Variants of a minibinder against a Nisaea PAS domain-containing protein

The target was a PAS domain-containing protein from Nisaea.

Target sequence: MNLSDVDSDFTAEDLASYAQRAMYGYWLDARGEAILPPKSALDPVEFPRQSLSSIAVVEPIGDGDFRIRIVGTGVRSAVGRDDTGQQVSQIPGTENALARLLQCRDTASAFYTGGPANWANGRQKFYTSLLLPFGAPQHVERIMLVFQFTHHTPANLMKPMPQLFMQPRC

Starting binder sequence: SVAEHYAALAEIEEYLELLEAFGFDPRKVARVGRRARAFFRFHMRSDLRDRMTGDQLAEAMLEILRRIIESKTDR

All structures and binding outcomes described here were computed predictions, not measurements.

Predicted affinity for the p.Glu59His design went down. In the parent sequence, Glu59 on binder helix 4 formed a salt bridge with target Arg49. The variant could not be placed reliably on the target, but histidine is mostly neutral, so loss of the charge pairing was a likely cause. The mutation was dropped.

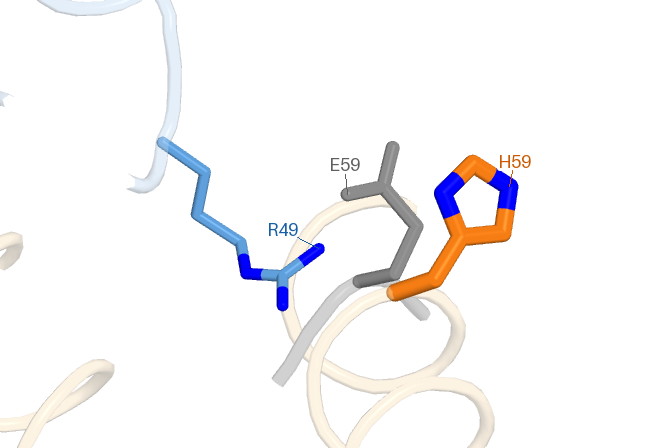
Binder mutation p.Glu59His, with the old side chain in gray, the new one in orange and target Arg49 in blue. These views use one predicted model apiece and draw its polar contacts as dashes; some don't hold up in repeat predictions, and the text doesn't count them.

For p.Tyr15Trp with p.Phe22Leu, the predicted consequence was much worse binding. Both positions lay on binder helix 1, where Tyr15 had rested against target Pro44, Val45 and Leu52, and Phe22 against target Leu42, Pro44, Phe47 and Ile70. Enlarging one ring and removing the other may have spoiled the fit to this hydrophobic surface. No dependable complex emerged, neither mutation could be blamed alone, and both were discarded.

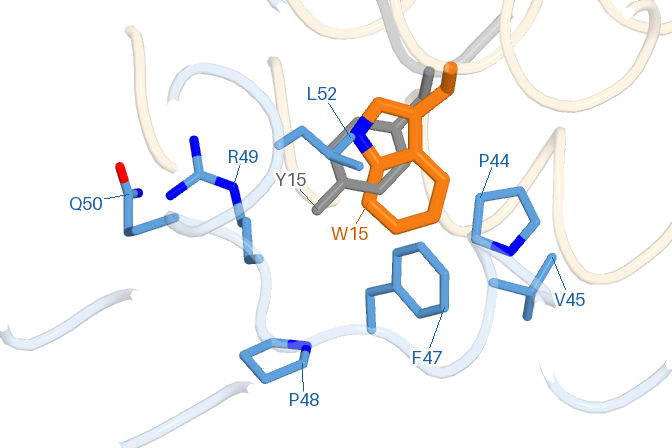
Binder mutation p.Tyr15Trp with target residues including Pro44, Val45 and Leu52.

Within the binding region, p.Leu19Tyr with p.Arg66Leu strongly disfavored modelled binding. Binder Leu19, on helix 1, had touched target Pro44 and Val45, while binder Arg66, on helix 4, had leaned on that valine and hydrogen-bonded to its backbone. Tyrosine may have been too bulky, and a leucine side chain cannot donate a hydrogen bond, but the new contacts were uncertain. The parent sequence stood.

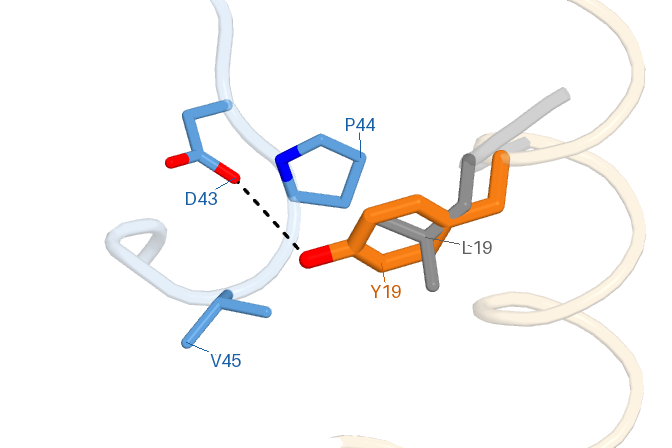
Binder mutation p.Leu19Tyr beside target Asp43, Pro44 and Val45.

Against the target, p.Glu14Thr with p.Arg66Trp made for a far worse predicted binder. Glu14, on binder helix 1, had contacted target Ser53 and Thr73, hydrogen-bonding to both the side chain and backbone of the latter. The shorter threonine may have fallen out of reach, and tryptophan may not have reproduced the arginine's bond to target Val45. Without a trustworthy bound structure, both explanations remained guesses. Neither mutation was kept.

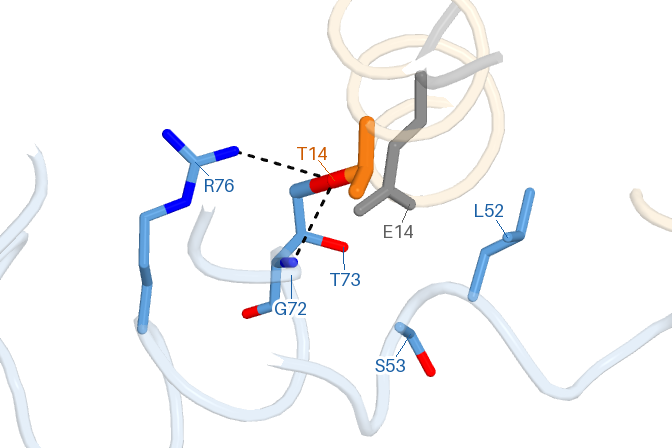
Binder mutation p.Glu14Thr with target residues including Ser53 and Thr73.

Computed binding after p.Phe22Ile with p.Arg66Leu was greatly reduced. The binder gave up the ring that had met target Leu42, Pro44, Phe47 and Ile70, along with its hydrogen-bond donor to target Val45. Its position on the target was unresolved, though the result suggested that hydrophobic character alone was not enough at this pair of sites. The parent sequence was retained.

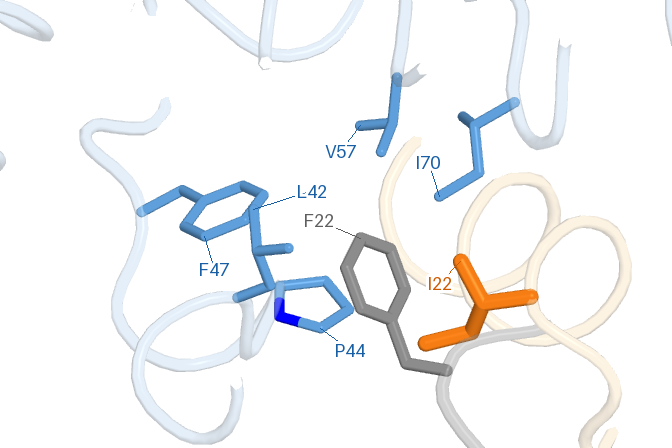
Binder mutation p.Phe22Ile among target Leu42, Pro44, Phe47, Val57 and Ile70.

The mutation p.Leu18Ile in the binder was expected to lower affinity. Leu18, on helix 1, had made contact with target Leu52. Isoleucine has the same volume but branches nearer the backbone, which may have shortened its reach or suited the helix less well. No reliable model confirmed this, and the mutation was set aside.

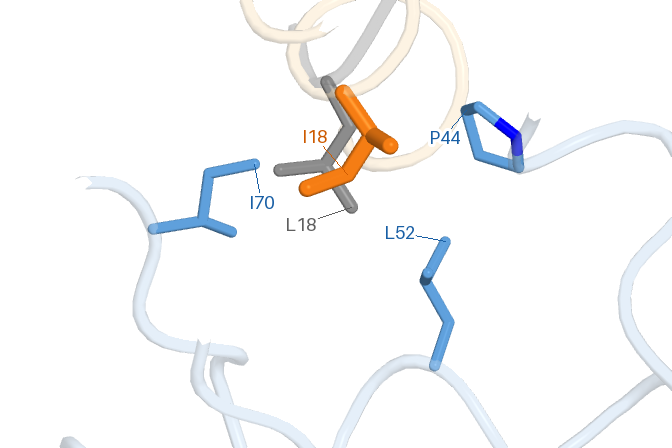
Binder mutation p.Leu18Ile, overlaid on the parent's pose, with target Pro44, Leu52 and Ile70.

Predicted affinity for the design carrying p.Leu19Pro and p.Asp55Gly fell sharply. Binder Leu19 had sat against target Pro44 and Val45, and binder Asp55, on helix 4, had held target Arg49 through a salt bridge and a backbone hydrogen bond. Proline and glycine both tend to destabilize helices, so the fold may have suffered along with the contacts. The design had no well-defined binding mode and was abandoned.

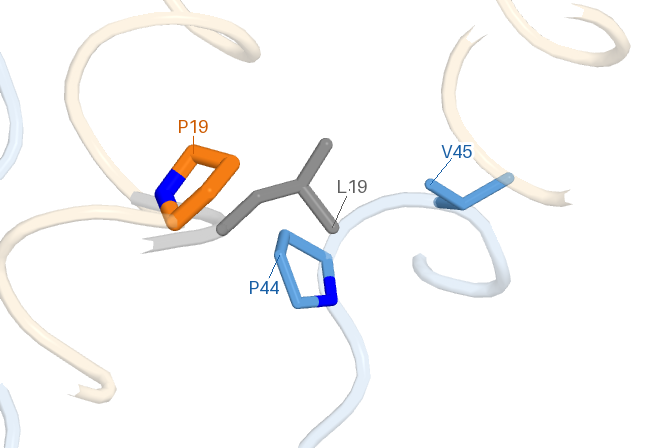
Binder mutation p.Leu19Pro next to target Pro44 and Val45.

For p.Leu18Phe, the predicted consequence was much better binding. Where leucine had reached only target Leu52, phenylalanine also met target Pro44, Ile55, Ile70 and Gly72. The larger ring appeared to fill a hydrophobic hollow that neither leucine nor isoleucine could span. Nearby, binder Phe22 exchanged target Ile70 for Val57, and binder Phe24 gained contact with target Asp43. This design became the parent sequence.

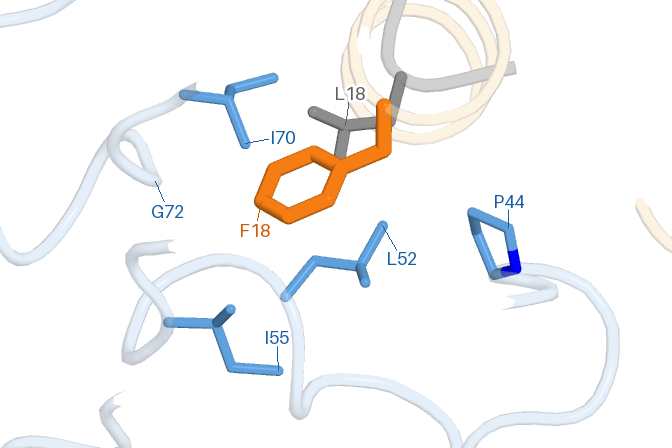
Binder mutation p.Leu18Phe among target Pro44, Leu52, Ile55, Ile70 and Gly72.

In a binder loop, p.Phe24Leu had a roughly neutral influence on modelled binding. The phenylalanine had lain against target Asp43 and Pro44, whereas leucine found no consistent partner. Elsewhere, binder Ile69 gained contact with target Val45. Either the loop contacts contributed little or this gain offset their loss. The parent sequence kept Phe24.

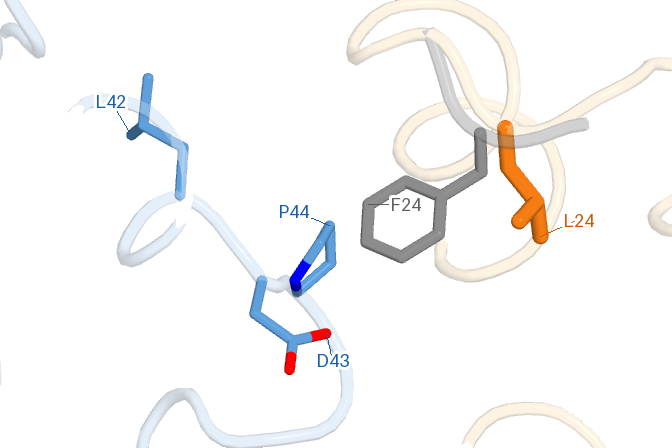
Binder mutation p.Phe24Leu near target Leu42, Asp43 and Pro44.

Against the target, p.Glu14Asn with p.Tyr15Leu made for a worse predicted binder. Binder Asn14 still touched and hydrogen-bonded to target Thr73, but lacked the glutamate's bond to that residue's backbone and its contact with target Leu52. Binder Leu15 kept the tyrosine's partners, target Pro44, Val45 and Leu52, though perhaps covering them less fully. A new hydrogen bond from binder Glu11 to the backbone of target Gln50, and renewed contact between binder Phe22 and target Ile70, evidently did not compensate. The pair was rejected.

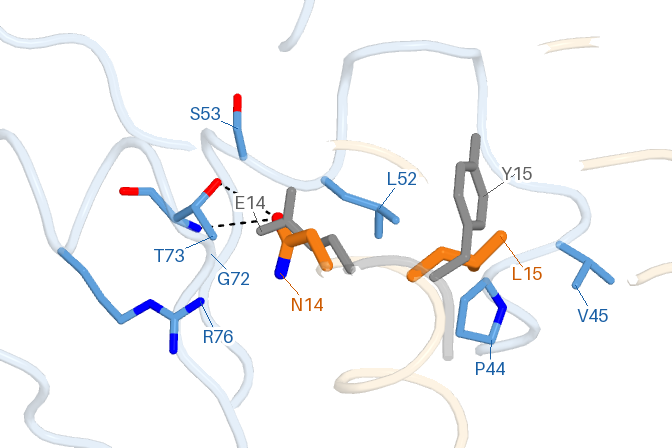
Binder mutations p.Glu14Asn and p.Tyr15Leu with target residues including Pro44, Val45, Leu52 and Thr73.

Computed binding after p.Tyr15Asn with p.Ala58Tyr was greatly reduced. A small polar side chain replaced the binder ring that had covered target Pro44, Val45 and Leu52. On binder helix 4, Ala58 had only grazed target Arg49, and tyrosine may have crowded that site. Either mutation could have done the harm, and the complex was too uncertain to interpret. Neither was carried forward.

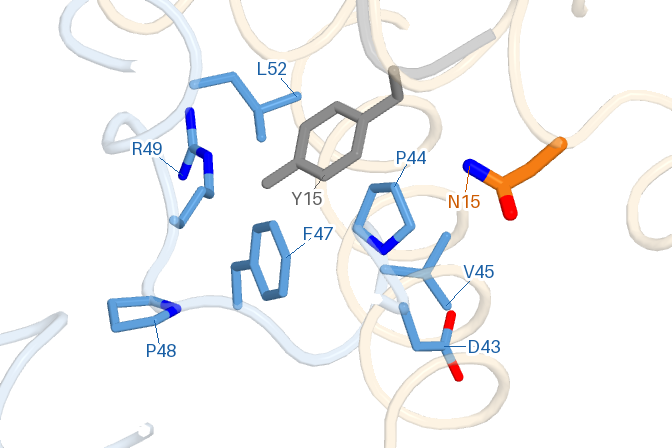
Binder mutation p.Tyr15Asn, overlaid on the parent's pose, with target residues including Pro44, Val45, Arg49 and Leu52.

On its own, p.Glu14Asn in the binder was expected to lower affinity. This time asparagine preserved the glutamate's contacts with target Leu52 and Thr73, hydrogen bonds included. Binder Phe18 gained target Val71 and binder Phe22 regained target Ile70, while binder Glu59 stopped packing against target Arg49. These shifts did not clearly explain the decline, although the glutamate's length or charge may have mattered. Glu14 stayed in the parent sequence.

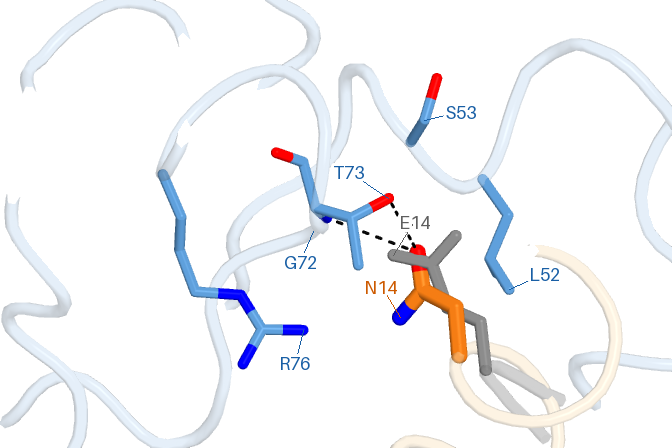
Binder mutation p.Glu14Asn beside target Leu52, Ser53, Gly72, Thr73 and Arg76.

Predicted affinity for the p.Asp55Gln design stayed about the same. The salt bridge to target Arg49 became a hydrogen bond, suggesting that a neutral polar partner could serve here. Binder Glu59 lost its packing against the same arginine, and binder Glu70 came to touch target Val45 while approaching the like charge of target Asp43. The mutation was not adopted.

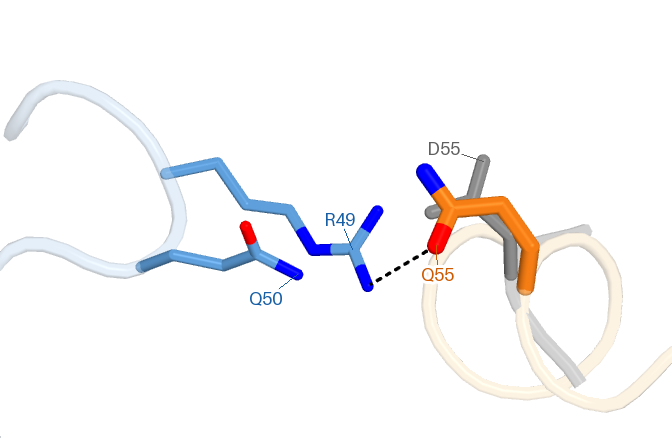
Binder mutation p.Asp55Gln with target Arg49 and Gln50.

For p.Glu70His, the predicted consequence was better binding. Glu70, on binder helix 4, had no persistent target contact in the parent sequence, and in the starting design it had sat close to negatively charged target Glu46. Histidine hydrogen-bonded to target Asp43 and rested against target Glu46. It probably helped both by adding contacts and by removing a negative charge from beside an acidic patch. This design became the parent sequence.

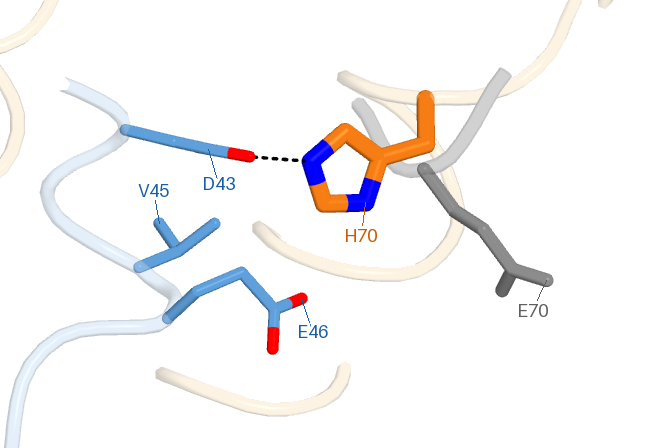
Binder mutation p.Glu70His near target Asp43, Val45 and Glu46.

On binder helix 2, p.Val32Ala with p.His43Val favored modelled binding. Neither position engaged the target consistently before or after, although binder Arg66 gained a salt bridge with target Glu46. An indirect effect through the binder's fold was possible, but contacts at the mutated sites offered no explanation, and neither mutation could be credited alone. Both were kept.

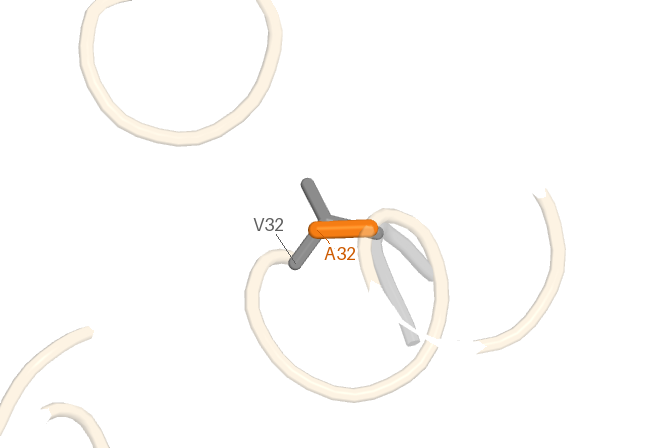
Binder mutation p.Val32Ala, with no target residue close enough to be drawn.

The best design overall carried p.Leu18Phe, p.Val32Ala, p.His43Val and p.Glu70His. It was predicted to bind far better than the starting design, with a confidently modelled interface.

Final binder sequence: SVAEHYAALAEIEEYLEFLEAFGFDPRKVARAGRRARAFFRFVMRSDLRDRMTGDQLAEAMLEILRRIIHSKTDR

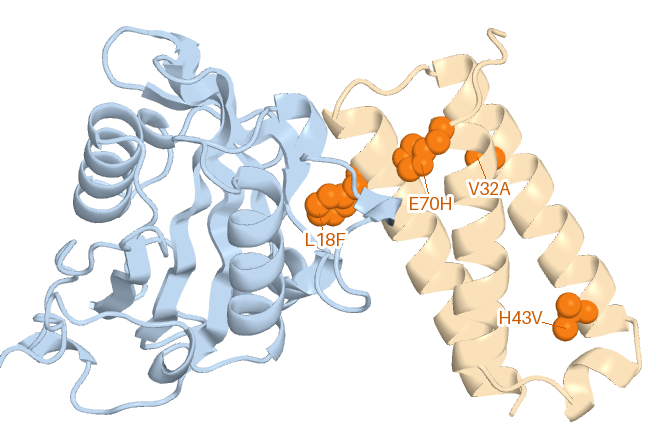
The whole final complex, with the target in pale blue, the binder in pale orange and side chains that differ from the start as orange spheres.

The predictions favored a binder that laid large hydrophobic side chains from helix 1 across the target surface around Pro44, Val45, Leu52 and Ile70. The clearest preference was for phenylalanine at binder position 18, over leucine and isoleucine. Binder Tyr15, Leu19 and Phe22 completed this core, supported by Leu62 and Leu65 from helix 4. Designs altering positions 15, 19 or 22 all fared worse, though each carried a second mutation.

Around the core, the predictions favored polar groups matched to the target. Binder Glu14 hydrogen-bonded to target Thr73, binder Glu17 paired with target Arg76, and binder Glu11, Asp55 and Glu59 surrounded target Arg49. Binder Arg66 reached the backbone of target Val45 and, with binder His70, complemented the acidic target residues Asp43 and Glu46. The binder tolerated leucine at 24 and glutamine at 55, and its Ala32 and Val43 were favored as a pair away from the interface.

On these predictions, the changes to avoid were trading binder Glu14 or Glu59 for the neutral residues tried, giving up Arg66 or the core's native aromatic rings (tested only in pairs), placing proline and glycine in the contact helices, and leaving an acidic residue at binder position 70.